# Nanobody edits against Lactobacillus acylphosphatase

Target, acylphosphatase from Lactobacillus: METREIHVYGLVQGVGFRWCTQILAKKYFLKGWVKNESDGSVNILIQGKDYVLNKFIQELPAAQSPAARIDKIEQKQLTNVAPLTRFTVKY

Starting nanobody, numbered sequentially along the chain: QLQLVESGGGLVQAGGSMRLSCAASGSVNTFAMGWHRQAPGKQRELVAAIGSGAPVYDDSVKGRFTISRDNTKNTVYLQMNSLKVEDTAVYYCARAVLSGGSALEYWGQGTQVTVSS

The predicted pose of the binder on its target:
Amino acid sequence: METREIHVYGLVQGVGFRWCTQILAKKYFLKGWVKNESDGSVNILIQGKDYVLNKFIQELPAAQSPAARIDKIEQKQLTNVAPLTRFTVKY
Amino acid sequence: QLQLVESGGGLVQAGGSMRLSCAASGSVNTFAMGWHRQAPGKQRELVAAIGSGAPVYDDSVKGRFTISRDNTKNTVYLQMNSLKVEDTAVYYCARAVLSGGSALEYWGQGTQVTVSS
Repeated sequence: METREIHVYGLVQGVGFRWCTQILAKKYFLKGWVKNESDGSVNILIQGKDYVLNKFIQELPAAQSPAARIDKIEQKQLTNVAPLTRFTVKY
Repeated sequence: QLQLVESGGGLVQAGGSMRLSCAASGSVNTFAMGWHRQAPGKQRELVAAIGSGAPVYDDSVKGRFTISRDNTKNTVYLQMNSLKVEDTAVYYCARAVLSGGSALEYWGQGTQVTVSS
């Protein structure tokens, strides 16, 4: 069980990004959340097996609408994060 | 402007079945569609969705619910089998569409599903 925090920068708010991210996370049975940040970025937390998290991140750009544009993805491995039971949209 | 109209809700006994329908008014460039539900006192949660690939489901409904679409009628369905009391909620259909270089989310008014023991 690994946990990653993923920050996505670009034209990623108001373009269905959280909806498409939620669908992709459900496809891979990942738990976590997705949240818009005040700086216009999107923050994602995902929990699962490392190879599944890699697949999620690899597919994340292609899973989005044509209206979205990802300029940069930053990721960070987290420790001491309690297991989540759902994937949710945070507001 | 897109309007989504849900139908098919109501009262059903536990173990029963029900089919929800969501018709869209107008021609739209849809890239995701699905069903959400909100039980009393709880947050709205995704039940089932279709994006670019195979349908996806929440763990609590997998194997019992089936989402499908009929493109000729611009309609999305949710077949609900083996219903449980905990499935009681207002069910909302939703679509994500492309409009003028932007993505917009549209929601139906919701339809009540009540599962009695």

All structures here are predicted, and every binding outcome is computed from them rather than measured.

## The CDR loops and the target surface

Q: The starting binder has no reliable pose, so Ala32 (CDR1) and Leu104 (CDR3) have no assignable contacts. Would you expect Ala32 to Tyr and Leu104 to Tyr to help it engage the target?

A: Yes, they are predicted to help greatly, and both carry forward. Tyr32 rests against the target's helical Trp19 and Ile23, while Tyr104 only grazes its Gly14. An aromatic ring covering that hydrophobic patch is a plausible source of the gain, though the two edits are not separated.

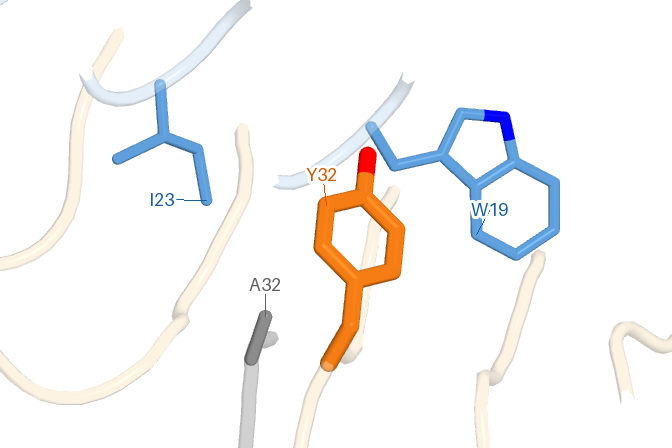
Ala32 to Tyr, with the old side chain gray, the new one orange, and target Trp19 and Ile23 blue. Dashes in these pictures mark polar contacts in a single prediction; the description keeps to bonds found in a majority of the models.

Q: Binder Tyr32 covers target Trp19 and Ile23, and Ala103 (CDR3) meets target Val15. With Tyr32 to Arg and Ala103 to Lys, would the complex be more or less stable?

A: Far less stable, by prediction, so neither edit stays. No dependable pose emerges, possibly because long, charged side chains are costly to bury against nonpolar ones.

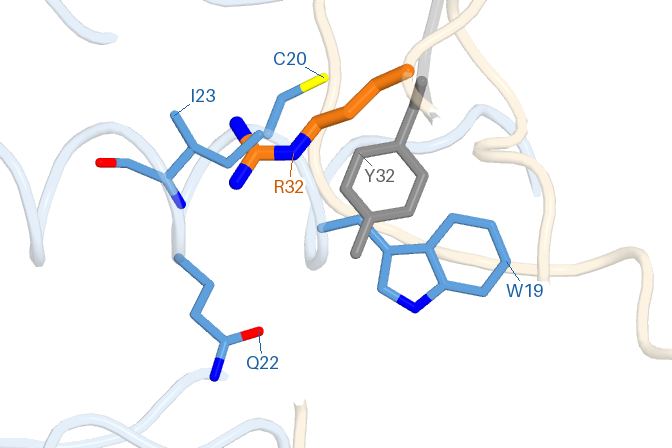
Tyr32 to Arg, overlaid on the earlier pose beside target Trp19, Cys20, Gln22 and Ile23.

Q: Gly51 (CDR2) brushes target Ile23, and Leu98 (CDR3) lies against target Pro66. In the model, do Gly51 to Lys and Leu98 to Tyr tighten or loosen the complex?

A: They tighten the modelled complex, and both are kept. Lys51 lies along target Cys20 and Ile23 and hydrogen-bonds to the backbone of target Ala63. Tyr98 spans target Pro66 and Ala67, while binder Ala49 leaves Ile23. Lysine may suit this site because its hydrocarbon stem covers the helix while its amine reaches a carbonyl.

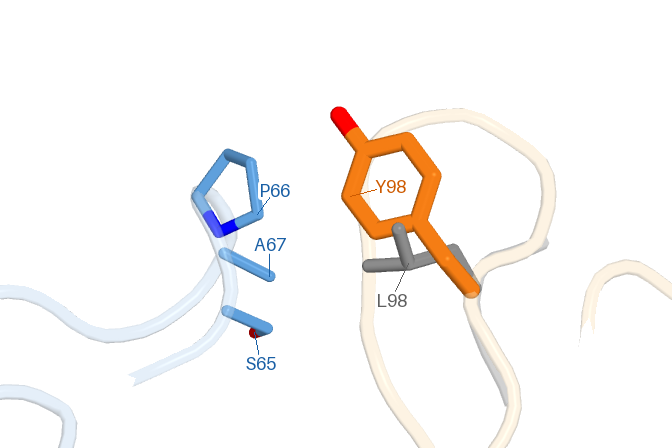
Leu98 to Tyr beside target Ser65, Pro66 and Ala67.

Q: Phe31 (CDR1) contacts target Cys20 and Ser65, and Val56 (CDR2) contacts target Ile23 and Lys26. Do Phe31 to Leu and Val56 to Thr hurt or help binding?

A: They hurt predicted binding badly and are dropped. Leu31 keeps only Ser65, Thr56 keeps only Lys26, and binder Tyr57 loses its backbone hydrogen bond to Lys26. A smaller residue at 31 and a more polar one at 56 probably leave the helix less well covered.

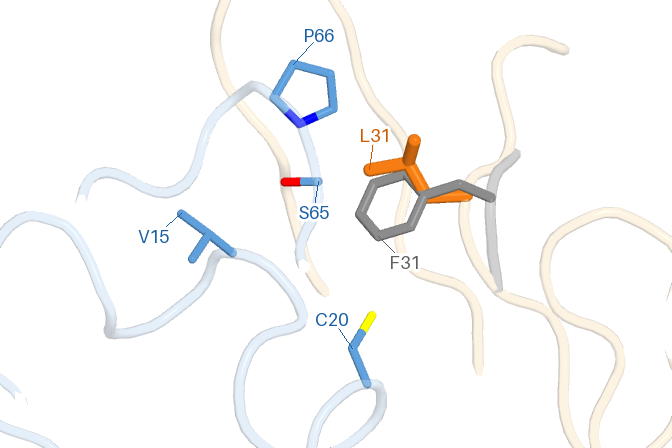
Phe31 to Leu among target Val15, Cys20, Ser65 and Pro66.

Q: Binder Tyr32 sits on target Trp19 and Ile23, and Lys51 reaches target Cys20, Ile23 and Ala63. Would you expect Tyr32 to Phe and Lys51 to Glu to aid engagement?

A: No, the prediction is a severe hindrance, and both are discarded. The binder has no convincing placement. Glutamate cannot donate a hydrogen bond as lysine does, which may matter, but the missing tyrosine hydroxyl could also contribute.

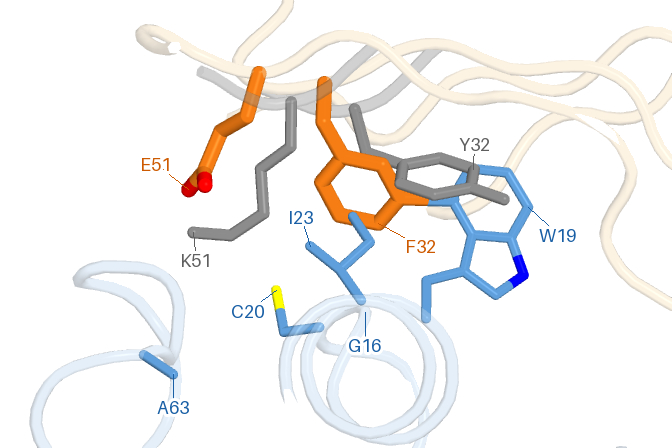
Tyr32 to Phe and Lys51 to Glu near target Trp19, Cys20, Ile23 and Ala63.

Q: In CDR3, Ala94 touches target Trp19 and Ala103 touches target Val15. Would Ala94 to Val and Ala103 to Phe make the complex more or less stable?

A: Much less stable in the model, so both alanines stay. Val94 retains Trp19 and Phe103 adds target Gly16. Binder His36 reaches Trp19, and binder Asp58 and Asp59 form salt bridges with target Lys26 and Lys31. However, binder Arg44, Tyr57 and Ala96 lose their respective holds on target Tyr91, Lys26 and Trp19. The added bulk seems to disturb how the binder sits.

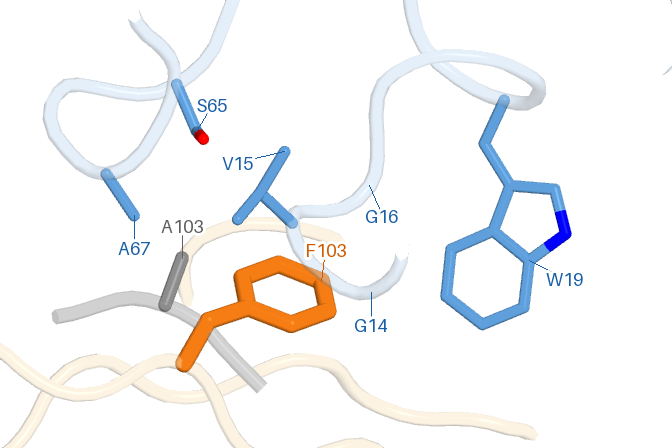
Ala103 to Phe beside target Gly14, Val15, Gly16 and Trp19.

Q: Met33 (CDR1) has no consistent target contact, while binder Tyr98 meets target Pro66 and Ala67. Do Met33 to Glu and Tyr98 to Leu tighten or loosen the modelled complex?

A: They tighten it in the model, and this candidate becomes the best design so far. Glu33 also lacks a lasting contact, and the restored Leu98 touches only Pro66. The contacts do not explain the gain.

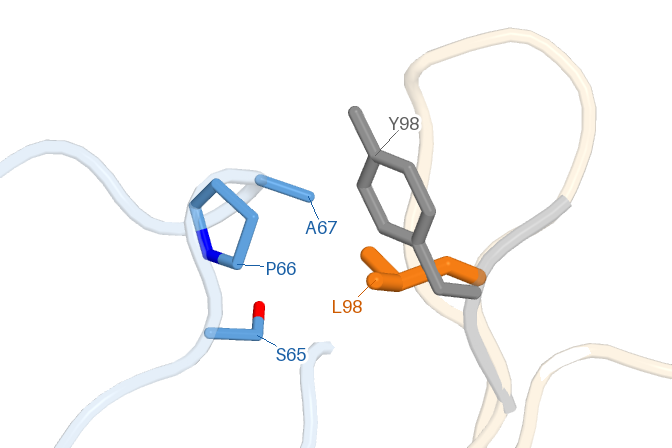
Tyr98 to Leu next to target Ser65, Pro66 and Ala67.

## CDR1 and CDR2 along the target helix

Q: Binder Tyr32 covers target Trp19 and Ile23, while Lys51 spans target Cys20, Ile23 and Ala63. Do Tyr32 to Gly and Lys51 to Thr hurt or help binding?

A: They sharply hurt computed binding and are not kept. Gly32 scarcely reaches Trp19, and Thr51 retains only Ile23. Binder His36 and Ala49 move against the helix, but Arg44 and Tyr57 let go of the target. The shorter residues probably leave gaps that their neighbours fill poorly.

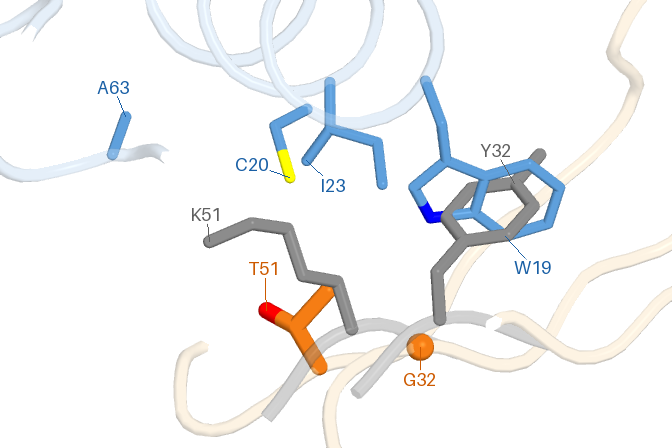
Lys51 to Thr and Tyr32 to Gly with target Trp19, Cys20, Ile23 and Ala63.

Q: Binder Tyr32 and Val56 share target Ile23 and also touch its Trp19 and Lys26, respectively. Would you expect Tyr32 to Met and Val56 to Ile to improve engagement?

A: No, predicted engagement suffers greatly, and the candidate is set aside. Met32 contacts target Trp19, Cys20 and Ile23, but binder Lys51 loses Cys20, and both Ile56 and Tyr57 lose target Lys26. Hydrophobic character alone appears insufficient, and shape probably matters too.

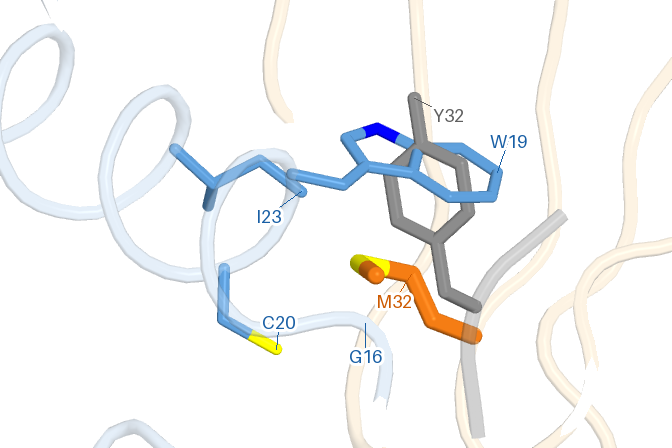
Tyr32 to Met among target Gly16, Trp19, Cys20 and Ile23.

Q: Binder Phe31 now touches target Gly16, Cys20 and Ser65, beside Tyr32 on target Trp19 and Ile23. Would Phe31 to His and Tyr32 to Phe leave the complex more or less stable?

A: Far less stable, as modelled, and neither is adopted. The binder shifts, putting His31 on target Ala67 and Phe32 on Trp19 and Cys20. Binder Lys42 also comes near the like charge of target Arg86. Either the more polar ring at 31 or the lost hydroxyl at 32 could drive the movement.

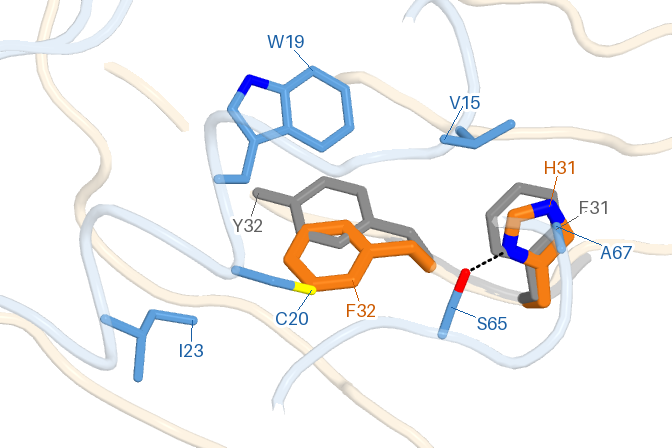
Phe31 to His and Tyr32 to Phe, with the old binder overlaid on the new pose, near target Trp19, Cys20, Ile23 and Ala67.

## Around target Trp19, Arg86 and the Val15 loop

Q: In CDR3, Ala94 rests on target Trp19, which Tyr106 just skims. In the model, do Ala94 to Arg and Tyr106 to Arg tighten or loosen the complex?

A: They loosen the modelled complex drastically and are rejected. No reliable pose remains. As with valine earlier, position 94 may lack room for a larger residue, though added positive charge could also be responsible.

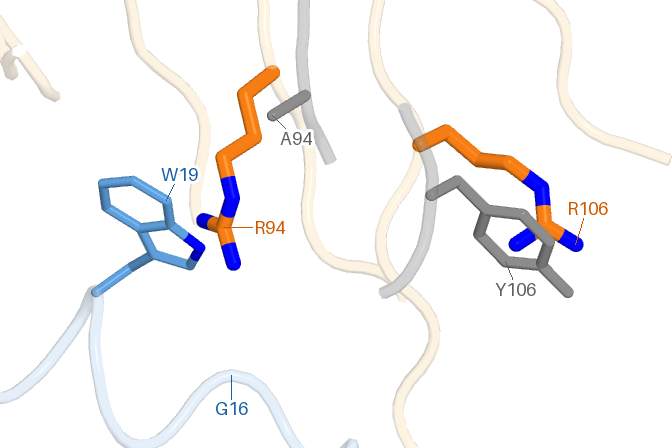
Ala94 to Arg and Tyr106 to Arg beside target Gly16 and Trp19.

Q: Asp58 (CDR2) forms a salt bridge with target Arg86, and binder Tyr106 grazes target Trp19. Do Asp58 to Gln and Tyr106 to His hurt or help binding?

A: They hurt predicted binding, though less severely than the previous pair, and are left out. Gln58 only brushes target Lys26 and Arg86, His106 still grazes Trp19, and binder Leu46 leaves Lys26. Losing the charge pair likely outweighs the contacts binder Glu105 gains with target Gly14 and Val15.

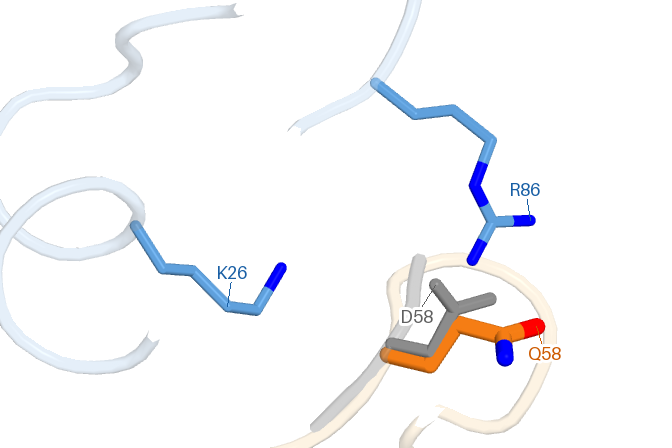
Asp58 to Gln with target Lys26 and Arg86.

Q: Binder Ala103 touches target Val15. Glu105 (CDR3) lies against target Gly14, Gly16 and Trp19, hydrogen-bonds to the backbone of Val15 and Gly16, and forms a salt bridge with target Arg18. Would you expect Ala103 to Ile and Glu105 to Phe to help engagement?

A: No, they are predicted to hinder it greatly, and neither stays. The model finds no trustworthy pose. Phenylalanine cannot replace the carboxylate's hydrogen bonds or charge, and isoleucine may crowd the same loop.

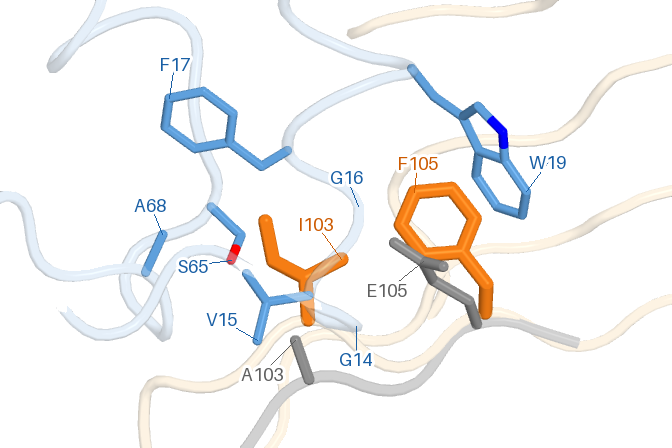
Glu105 to Phe and Ala103 to Ile, overlaid on the earlier pose near target Gly14, Val15, Gly16 and Trp19.

## The helix and its neighbouring loops

Q: Binder Lys51 reaches target Cys20, Ile23 and Ala63, while Tyr104 skims target Gly14. With Lys51 to Ser and Tyr104 to Leu, would the complex be more or less stable?

A: Much less stable by computation, so the best design so far stands. Ser51 hardly reaches Cys20 and Ile23, Leu104 still skims Gly14, and binder Arg44 leaves target Tyr91. Serine is probably too short to span the helix and bond to Ala63.

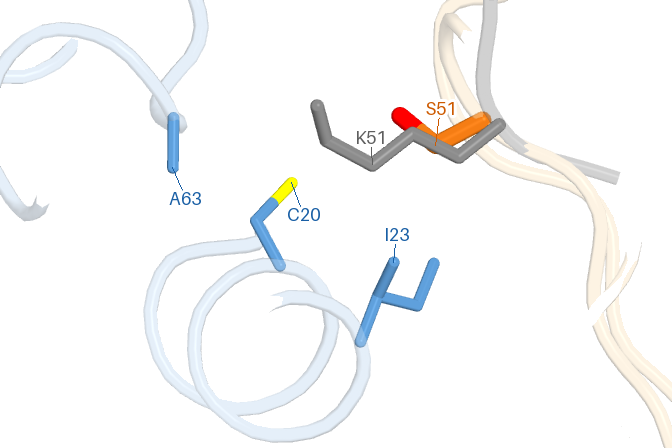
Lys51 to Ser near target Cys20, Ile23 and Ala63.

Q: Binder Ala103 meets target Val15, and Tyr104 lightly touches target Gly14. Do Ala103 to Leu and Tyr104 to Lys tighten or loosen the modelled complex?

A: They loosen it greatly in the model and are dropped. Leu103 keeps Val15, but Lys104 has no persistent partner. As in the Phe103 candidate, binder Asp58 and Asp59 gain salt bridges while Arg44 and Tyr57 lose their contacts. This repeated pattern suggests that bulk at 103 unsettles the wider interface.

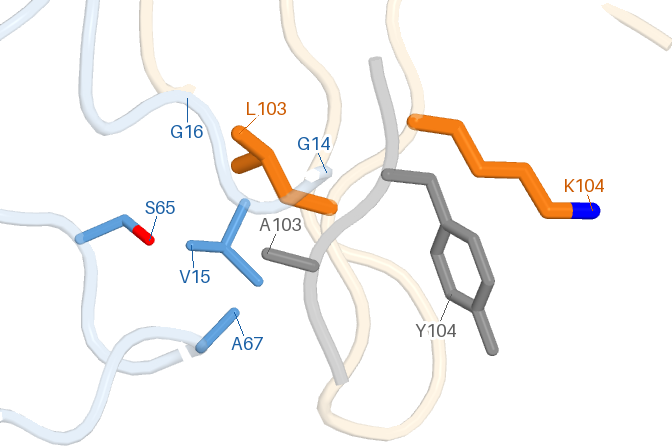
Ala103 to Leu and Tyr104 to Lys beside target Gly14, Val15 and Gly16.

Q: Binder Phe31 contacts target Gly16, Cys20 and Ser65, and Lys51 contacts target Cys20, Ile23 and Ala63. Do Phe31 to Leu and Lys51 to Tyr hurt or help binding?

A: They hurt predicted binding severely, and neither carries forward. Tyr51 reproduces lysine's contacts, including the hydrogen bond. Leu31 touches target Ser65 and Pro66, and binder Leu98 loses Pro66. Both Leu31 candidates give up that position's Cys20 contact, which points to the phenyl ring's importance without isolating it.

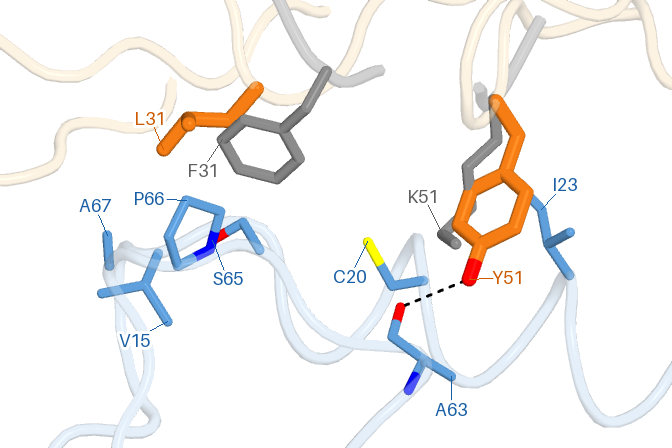
Lys51 to Tyr and Phe31 to Leu among target Cys20, Ile23, Ala63, Ser65 and Pro66.

Q: Binder Tyr32 lies on target Trp19 and Ile23, and Lys51 crosses target Cys20 and Ile23 to Ala63. Would you expect Tyr32 to Ala and Lys51 to Gly to help engagement?

A: No, modelled engagement is far poorer, and both are discarded. Ala32 keeps only Trp19, and Gly51 just brushes Ile23. Binder His36 and Ala49 again meet the helix, while Arg44, Tyr57 and Asp58 lose their target partners. Restoring these small starting residues probably removes support for the whole interface.

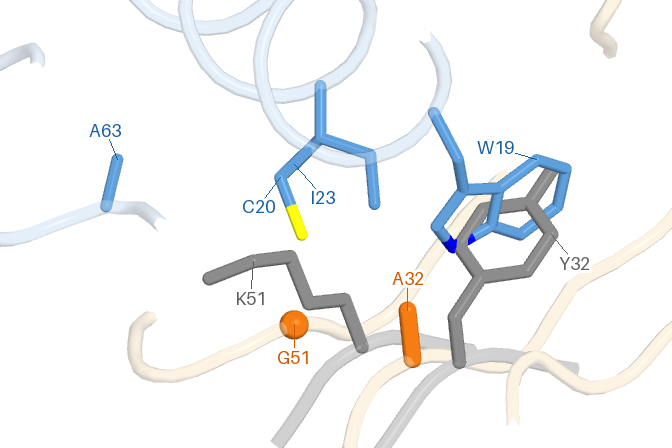
Tyr32 to Ala and Lys51 to Gly with target Trp19, Cys20, Ile23 and Ala63.

## The whole interface

The best design overall carries Ala32 to Tyr, Met33 to Glu, Gly51 to Lys and Leu104 to Tyr. It has a confidently modelled interface and is predicted to bind far better than the starting nanobody.

Final sequence: QLQLVESGGGLVQAGGSMRLSCAASGSVNTFYEGWHRQAPGKQRELVAAIKSGAPVYDDSVKGRFTISRDNTKNTVYLQMNSLKVEDTAVYYCARAVLSGGSAYEYWGQGTQVTVSS

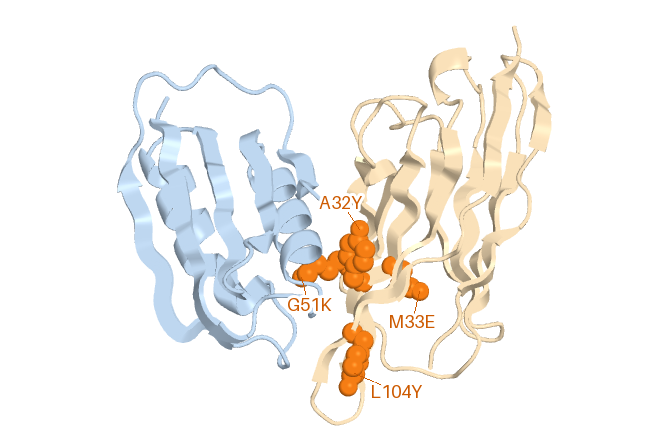
The final complex, with the target pale blue, the binder pale orange and the side chains that differ from the start as orange spheres.

Because the edits come in pairs, preferences at single positions are inferences. The predictions favor covering the target's helical Trp19, Cys20 and Ile23 with aromatic Phe31 and Tyr32, compact nonpolar Val56, and a long Lys51 that also bonds to the backbone of target Ala63. Small alanines at binder positions 94, 96 and 103 fit against target Trp19 and Val15, and leucine suffices at 98.

Around this core, they favor acidic side chains: Glu105 for the target's Val15 loop and Arg18, and Asp58 for its Arg86. The backbone of binder Tyr57 bonds to target Lys26, and framework Arg44, Glu45, Leu46 and Trp107 extend the interface. Binder Glu33 and Tyr104 belong to favored pairs but have no clear contact role.

The predictions disfavor shrinking binder residues 31, 32 or 51, enlarging 94 or 103, and removing the charge at 58 or 105. Even conservative swaps call for care, and new contacts do not appear to compensate when the established ones are displaced.